Interviewer: Let's open on the surface this nanobody covers. The target is the small ribosomal subunit protein bS20 from Bacillota, and the binder sits on its helices. These are the two chains, each numbered straight along the sequence shown, not by an antibody scheme.
Target, bS20: MPNIKSAEKRMKTSAIQRLRNRSRRSALKTAVKKLEKAMGTGVDKAEELLAVTMKELDQAAAAGVIHKNTAARKKSRLMKKINALKQAAAE
Starting nanobody: EVQLVESGGGVVQPGGSLRLSCVASRIDFSSTPFAWYRQTPGNQRDWLATIIDEDMPIYADSVKGRFTVSRDNAKNTVYLQMNSLRPEDTALYYCRDLKYGYWGQGTLVTVSS

Structure prediction before any mutation:
């Protein structure tokens, strides 16, 4: 029979990791949603939120919550959108 | 030089729909983002929507959910589908390339009973 204290530690560690990963998914989801909404309001707020969202994507990839290629693709698409908003606002 | 020609404007009743077209020439269409704007007398042009590629539209809050921007690279054409039109949507509508910044001549949309 496996070590009861070792199995109990694995269960607690796994539960903490699941909670942290759920929190990261929620934070990323919230950050992306706020950024997308800000794009409809104006470029200044959207640029402000871009930095936060890029950080959340990097953190999620580092934690293995999303694949690194998924994070890179989302960052590239968001940057393209922000650049286009800046071009559209330019006189 | 880039040439943009808008069409599809007209008179519609409130709640109606129109589809605007913008045909672009003398530009690498598939690599170019485009945007739609509208202007009422005495006001600046208001940005409405941007289409970067077939999968990346961006909308101003004022039109989100009612307007849809799209593109057909085979026809060098950008579209603006306008649904649930209101009298306040009455304006001159312009398309603009976001690479060089050229404007079309505009197409007039009038929403009135």
């Amino acid at each position: 029979m496996p070590n009861i204290k070792s199995a109990e530690k694995r269960m607690k560690t796994s539960a903490i990791q699941r909670l942290r990963n759920r929190s990261r998914r929620s934070a990323l989801k919230t950050a992306v949603k706020k950024l997308e909404k800000a794009m409809g309001t104006g470029v200044d707020k959207a640029e402000e939120l871009l930095a936060v969202t890029m950080k959340e994507l990097d953190q999620a990839a580092a934690a293995g919550v999303i694949h690194k290629n998924t994070a890179a693709r989302k960052k590239s698409r968001l940057m393209k959108k922000i650049n286009a908003l800046k071009q559209a606002a330019a006189e | 030089e880039v040439q943009l020609v808008e069409s599809g404007g007209g008179v519609v009743q409130p709640g109606g729909s129109l589809r605007l077209s913008c045909v672009a020439s003398r530009i690498d269409f598939s690599s170019t983002p485009f945007a739609w704007y509208r202007q009422t007398p005495g006001n600046q042009r208001d940005w409405l929507a941007t289409i970067i590629d077939e999968d990346m539209p961006i909308y101003a809050d004022s039109v989100k959910g009612r307007f849809t921007v799209s593109r057909d690279n085979a026809k060098n054409t950008v579209y603006l589908q306008m649904n649930s039109l209101r009298p306040e949507d009455t304006a001159l509508y312009y398309c603009r390339d976001l690479k060089y910044g050229y404007w079309g001549q505009g197409t007039l949309v009038t929403v009135s009973s």
What does that surface look like?

Designer: It is mostly helical and strongly basic, as suits a protein that binds ribosomal RNA. Target residues R77, K80 and K81 supply positive charge, while M39, A84 and L85 offer greasy patches between them. At one edge lie G40 and T41, and at the other Q87, A88 and the loop residues A90 and E91.

In the starting model, the binder's second loop (CDR2) covers the basic stretch. I52 rests against K81 and A84, M56 lies over R77, K80 and K81, and I58 fills in against M39, K81 and L85. The backbone of D55 hydrogen-bonds to R77. In the third loop (CDR3), the R96 side chain hydrogen-bonds to the backbone of A88 and A90, and L98 sits on Q87 and A88. The framework helps too: Y37 hydrogen-bonds to the backbone of A88, W47 covers L85, and D61 holds G40 and T41.

Interviewer: How far can we trust these comparisons?

Designer: Structures and outcomes alike are computed, not measured: each variant is ranked by how a structure prediction model scores its interface. Whether any of these designs really binds is unknown. The starting design is our first reference.

Interviewer: Round one is M56E, in CDR2. It swaps a flexible, greasy side chain for an acid. How does it fare?

Designer: It is inferior by the score, so the reference stays. M56 lies across R77, K80 and K81. In the variant, the only contact left at this position is a hydrogen bond from the backbone of E56 to K81, and the modelled pose changes. An acid near basic residues sounds sensible, but no salt bridge forms here, which may be why the lost coverage isn't repaid.

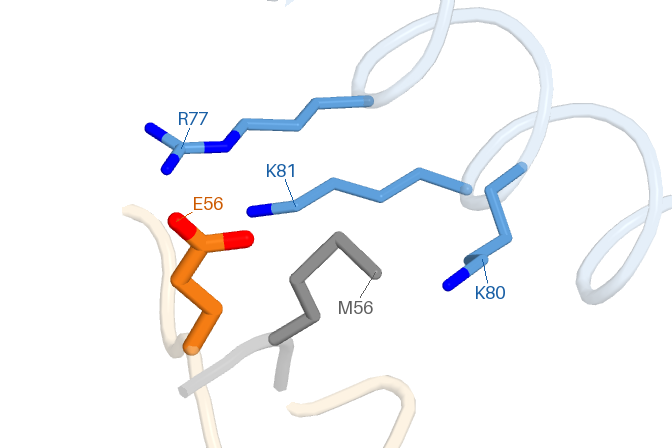
M56E on the starting design, with target residues R77, K80 and K81; the old side chain is gray, the new one orange and the target blue. Here and below, any dashes link polar atoms that lie close in one sampled model; the text counts only contacts that most of the models share.

Interviewer: The next round combines P33V in CDR1, I52F and M56N in CDR2, and L98D in CDR3.

Designer: That scores far below the reference, which is kept. The model no longer places the binder with any confidence, so there are no new contacts to read. I52, M56 and L98 all touch the target in the reference, while P33 only grazes Q87. One possible factor is L98D, which puts a charge where a greasy side chain sat on Q87 and A88, but the four mutations can't be separated.

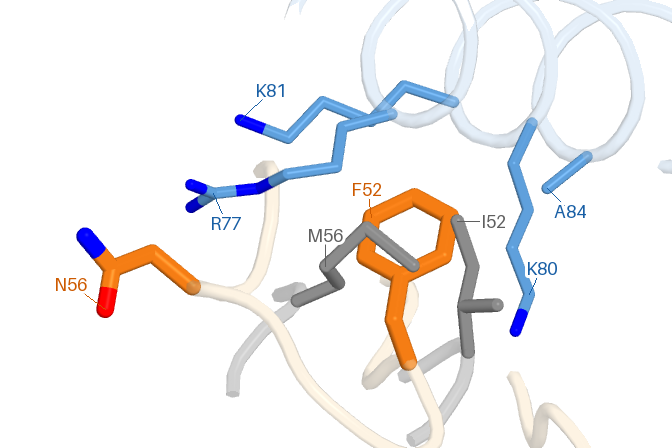
I52F and M56N, with target residues R77, K80, K81 and A84.

Interviewer: Then T50N and P57T in CDR2, with R96L and L98E in CDR3.

Designer: This one comes out far behind in the prediction, and the reference holds. Again the placement is unreliable. T50 and P57 make only slight contacts, with A84 and A88 and with K81. The other two positions matter more: R96 gives up a side chain that hydrogen-bonds to the target, and L98 turns from greasy to charged. Either could be costly, but this round can't say which.

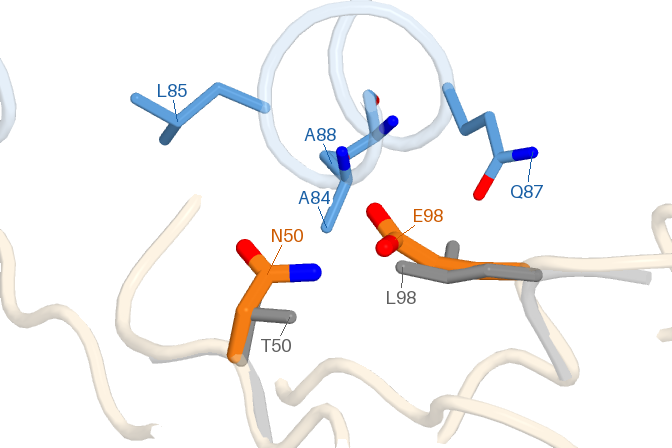
L98E and T50N laid onto the earlier pose, with target residues A84, L85, Q87 and A88.

Interviewer: The next round tests R96L alone.

Designer: On its own it is expected to hurt badly, so R96 stays. The arginine side chain hydrogen-bonds to the backbone of A88 and A90. Leucine has no polar group to do that, which probably explains much of the drop. The model finds no dependable placement for the variant.

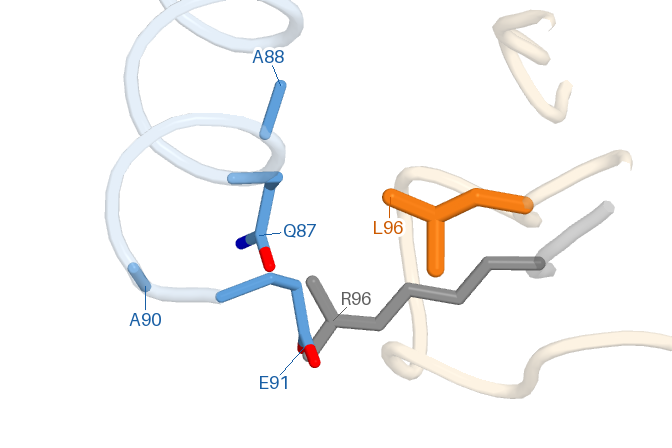
R96L, with target residues Q87, A88, A90 and E91.

Interviewer: And R96S? Serine is at least polar.

Designer: It also scores far below the reference, which is unchanged. Serine can hydrogen-bond, but it is much shorter than arginine, so it may not reach the same backbone. Once more the predicted placement is too uncertain to show what replaces the old contacts.

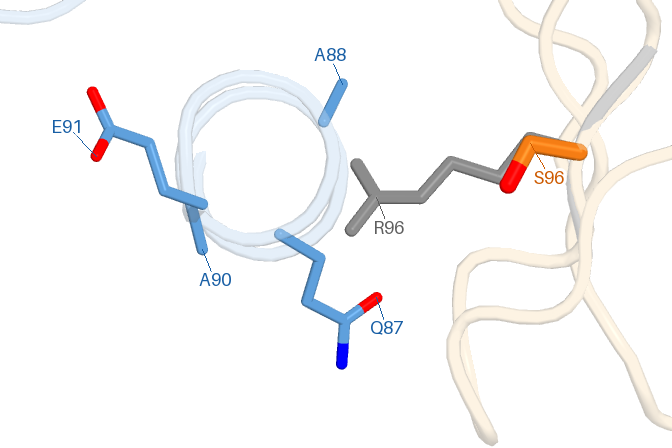
R96S laid onto the earlier pose, with target residues Q87, A88, A90 and E91.

Interviewer: Now I58D, a single mutation at the end of CDR2.

Designer: It is inferior by a wide margin, and I58 is kept. The isoleucine nestles against M39, K81 and L85. Aspartate is smaller and charged, a poor match for M39 and L85, and having K81 nearby evidently doesn't make up for that. The binding pose is lost as a confident prediction.

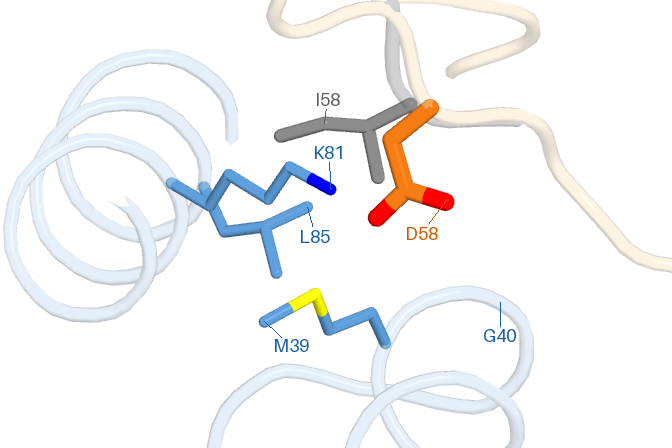
I58D laid onto the earlier pose, with target residues M39, G40, K81 and L85.

Interviewer: The next round has S31T in CDR1, D53E and M56D in CDR2, and Y100D in CDR3.

Designer: It lands level with the reference, so nothing is carried forward. The contacts do change. E53 forms a salt bridge with K80, and D56 forms salt bridges with R77 and K81 while still resting on K81. R96 also gains a hydrogen bond to the backbone of Q87. Residues 31 and 100 have no steady contact before or after. Acids can clearly pair with this basic stretch in the model, yet the set as a whole brings no predicted gain.

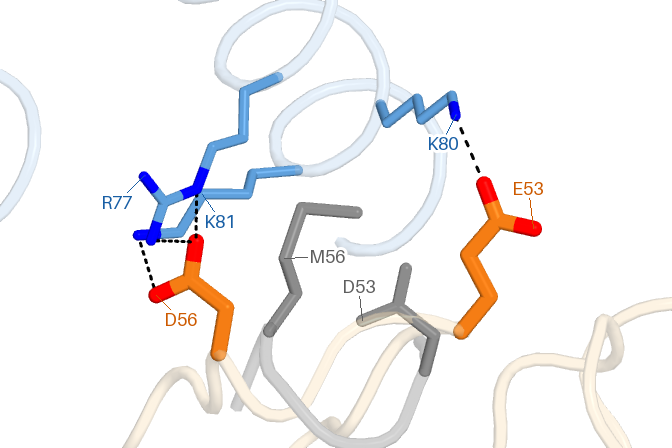
M56D and D53E, with target residues R77, K80 and K81.

Interviewer: Next, P33S in CDR1 with L98D in CDR3.

Designer: The pair scores far below the reference, which stands. P33 contributes only a faint touch on Q87, whereas L98 sits squarely on Q87 and A88. Burying a charge in place of that leucine is the likelier problem, though the pair doesn't prove it. The model gives no trustworthy pose.

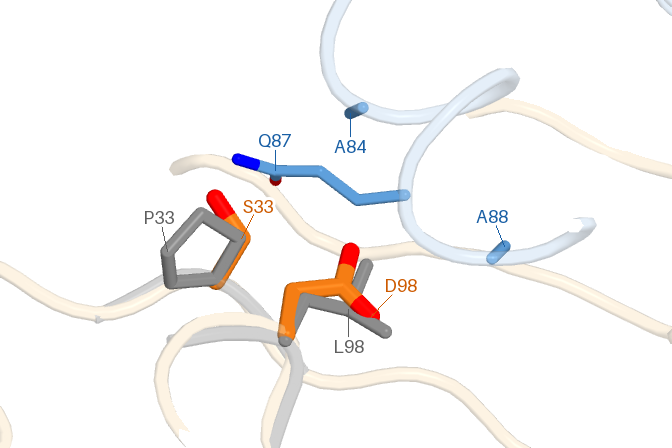
L98D and P33S laid onto the earlier pose, with target residues A84, Q87 and A88.

Interviewer: The following round keeps position 98 greasy. It is P33I, M56T, Y59D and L98M.

Designer: It comes out far behind, and the reference remains. M56T trades a long side chain over R77, K80 and K81 for a short one, which could cost coverage. Y59, which only brushes G40, becomes an acid. With no reliable pose and four mutations at once, the result can't be pinned on any of them, L98M included.

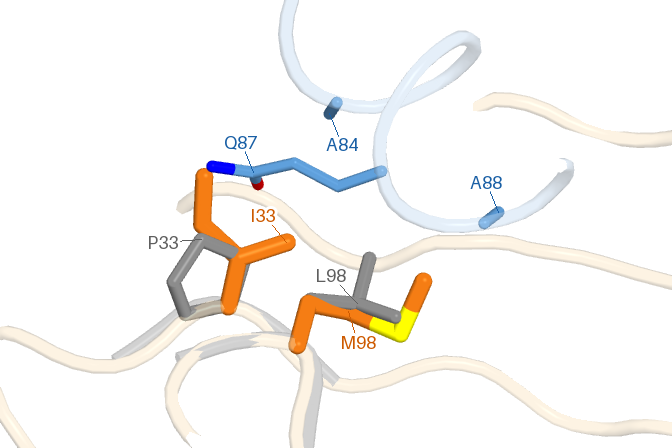
L98M and P33I laid onto the earlier pose, with target residues A84, Q87 and A88.

Interviewer: Then M56W, P57D and I58D in CDR2, with L98T in CDR3.

Designer: This is expected to hurt a great deal, so the reference stays. One member has already been tested alone: I58D is enough to produce a large drop by itself, by putting a charge against M39 and L85. What M56W, P57D and L98T add can't be told, because the placement is again unreliable.

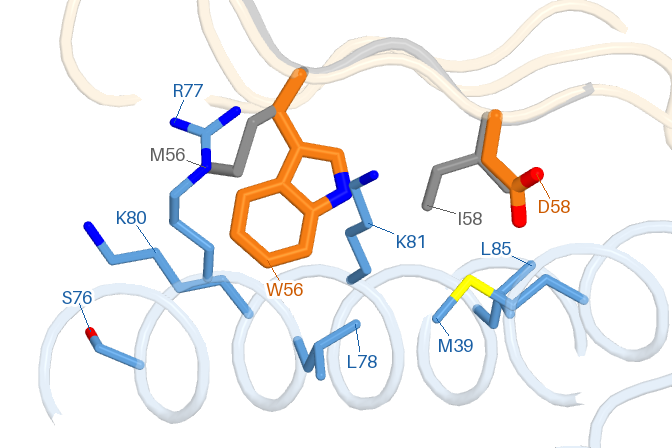
M56W and I58D laid onto the earlier pose, with target residues M39, S76, R77, L78, K80, K81 and L85.

Interviewer: Now four in CDR2: I52D, D55E, M56E and Y59H.

Designer: The set is far inferior by the score and is dropped. M56E alone already scores below the reference, though by less than this. I52D also replaces a greasy contact with K81 and A84 by a charged one, a plausible further cost. D55 touches R77 through its backbone, so its side chain may matter less there. No confident placement survives to test these ideas.

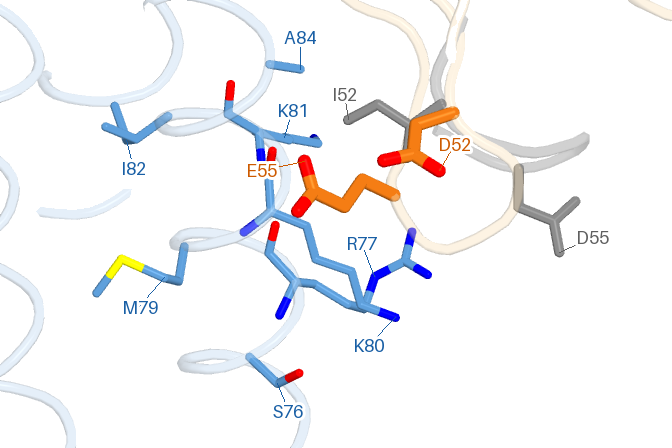
I52D and D55E laid onto the earlier pose, with target residues S76, R77, M79, K80, K81, I82 and A84.

Interviewer: P57T was part of an earlier set. How does it do alone?

Designer: It is superior by the score, and T57 joins the reference. The contacts don't explain why: proline and threonine both make only a light touch on K81. The round does suggest that P57T wasn't what sank the earlier set, which also carried R96L.

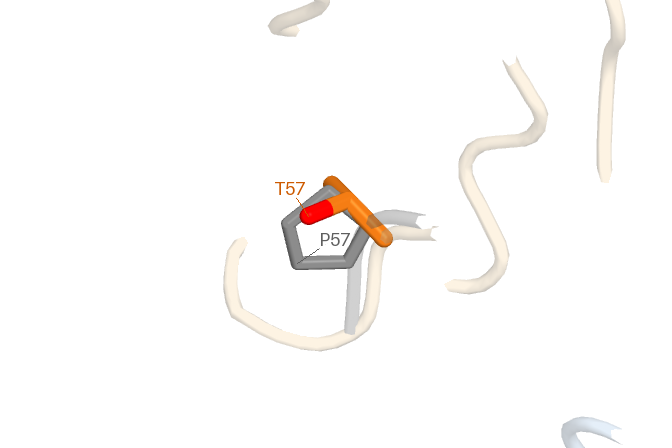
P57T, with no target residue close enough to be drawn.

Interviewer: On top of T57, the next round adds P33N in CDR1 and Y59T in CDR2.

Designer: The pair comes out ahead in the prediction, so N33 and T59 are carried forward. Neither makes much direct contact: N33 has no steady partner, and T59 only skims G40, as Y59 did. The visible gain is elsewhere, where the unchanged D53 now forms a salt bridge with K80. That pairing of opposite charges may contribute, but the credit can't be divided between the two mutations.

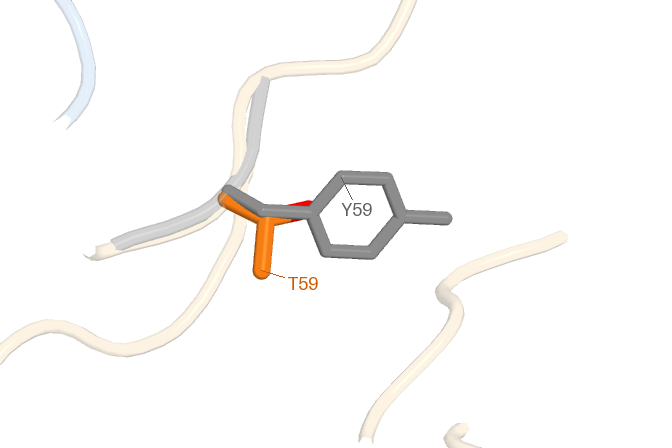
Y59T, with no target residue close enough to be drawn.

Interviewer: R96L comes up again, this time on the updated reference with N33, T57 and T59.

Designer: It again scores far below, so R96 is retained. In this reference the arginine side chain hydrogen-bonds to the backbone of A90. L96 rests against E91 instead, the pose shifts, and L98 loses its contact with Q87. A greasy side chain beside an acid is a weak exchange for a hydrogen bond, which fits the earlier result.

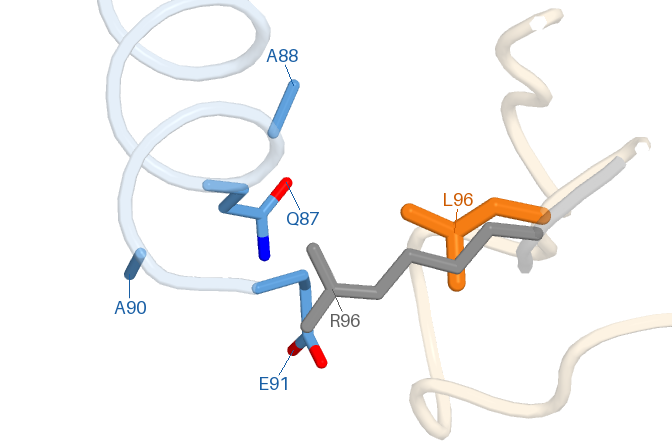
R96L on the updated reference, with target residues Q87, A88, A90 and E91.

Interviewer: Next come S30A in CDR1, I52L and M56D in CDR2, and Y100D in CDR3.

Designer: The four together are superior by the score, and all are carried forward. L52 keeps K81 and A84 and adds K80. D56 still covers R77 and K81 and gains a salt bridge with R77, although D53 loses its own with K80. Residues 30 and 100 make no steady contact. The greasy contact at 52 and the acid beside R77 both suit this surface, but no single mutation can claim the gain.

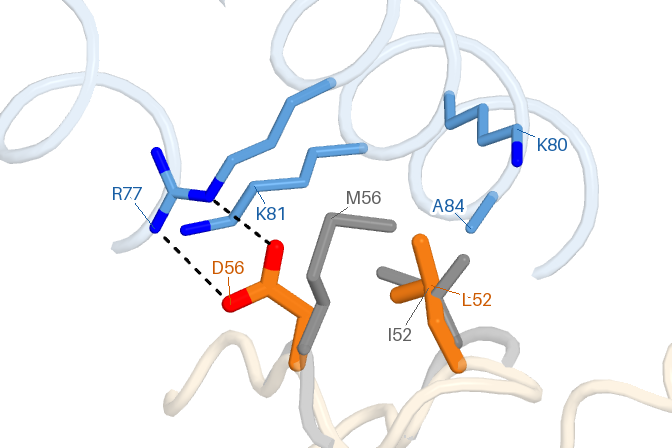
I52L and M56D, with target residues R77, K80, K81 and A84.

Interviewer: And L98I, a very conservative change?

Designer: It scores below the reference, so L98 stays. I98 keeps Q87 and A88 and even adds A84, but R96 loses its hydrogen bond to the backbone of A90. That loss may outweigh the extra contact, since R96 is so sensitive to change.

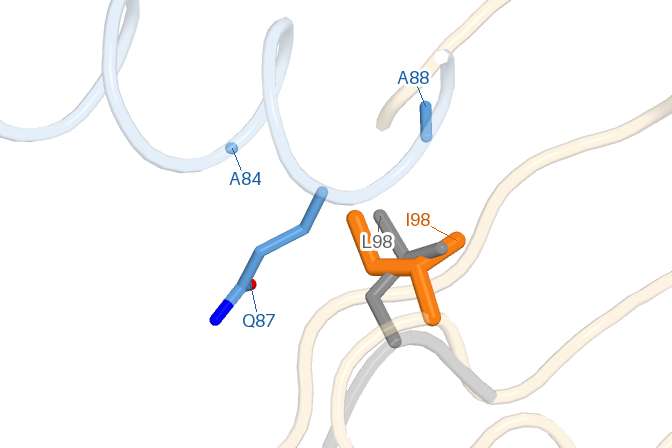
L98I, with target residues A84, Q87 and A88.

Interviewer: Where does that leave the reference?

Designer: The overall best carries S30A, P33N, I52L, M56D, P57T, Y59T and Y100D. It scores far above the starting design, with moderate confidence in its predicted interface.
Final nanobody: EVQLVESGGGVVQPGGSLRLSCVASRIDFASTNFAWYRQTPGNQRDWLATILDEDDTITADSVKGRFTVSRDNAKNTVYLQMNSLRPEDTALYYCRDLKDGYWGQGTLVTVSS

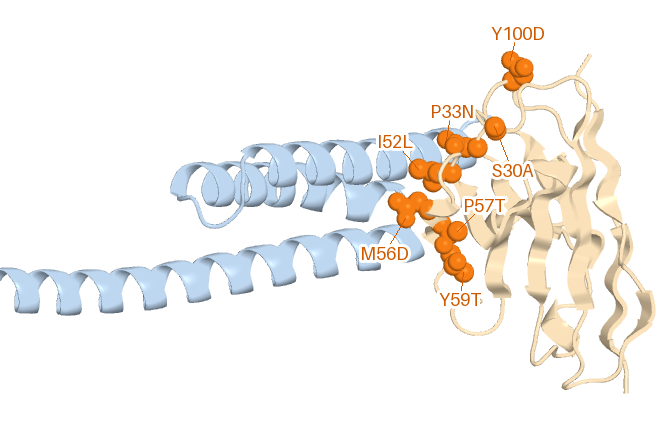
The whole final complex, with the target pale blue, the binder pale orange and the side chains that differ from the start as orange spheres.

Interviewer: So what does this target want from a binder?

Designer: The predictions favor an arginine at 96 above all. Leucine and serine each fail there alone, so a long side chain that can hydrogen-bond to the backbone near A90 looks important. They also favor a greasy residue at 58, against M39 and L85, where aspartate alone is very costly.

At 98, leucine is preferred. Isoleucine alone is worse, and every set with another residue there falls far behind, though those sets don't isolate it. At 52, leucine or isoleucine fits beside K81 and A84, while phenylalanine and aspartate appear only in failing sets.

Position 56 needs care. Aspartate can pair with R77 and sits in the best design, but only as part of a set, and glutamate alone scores lower. Negative charge helps here only where it finds a basic partner without giving up coverage.

Threonine at 57 is favored on its own, for reasons the contacts don't show. Asparagine at 33 and threonine at 59 are favored only as a pair. Y37, W47 and D61 keep their contacts throughout the improved designs and were never varied, so the predictions give no reason to disturb them. What to avoid is clearer: losing the arginine at 96, or placing an acid against the greasy patch under 58.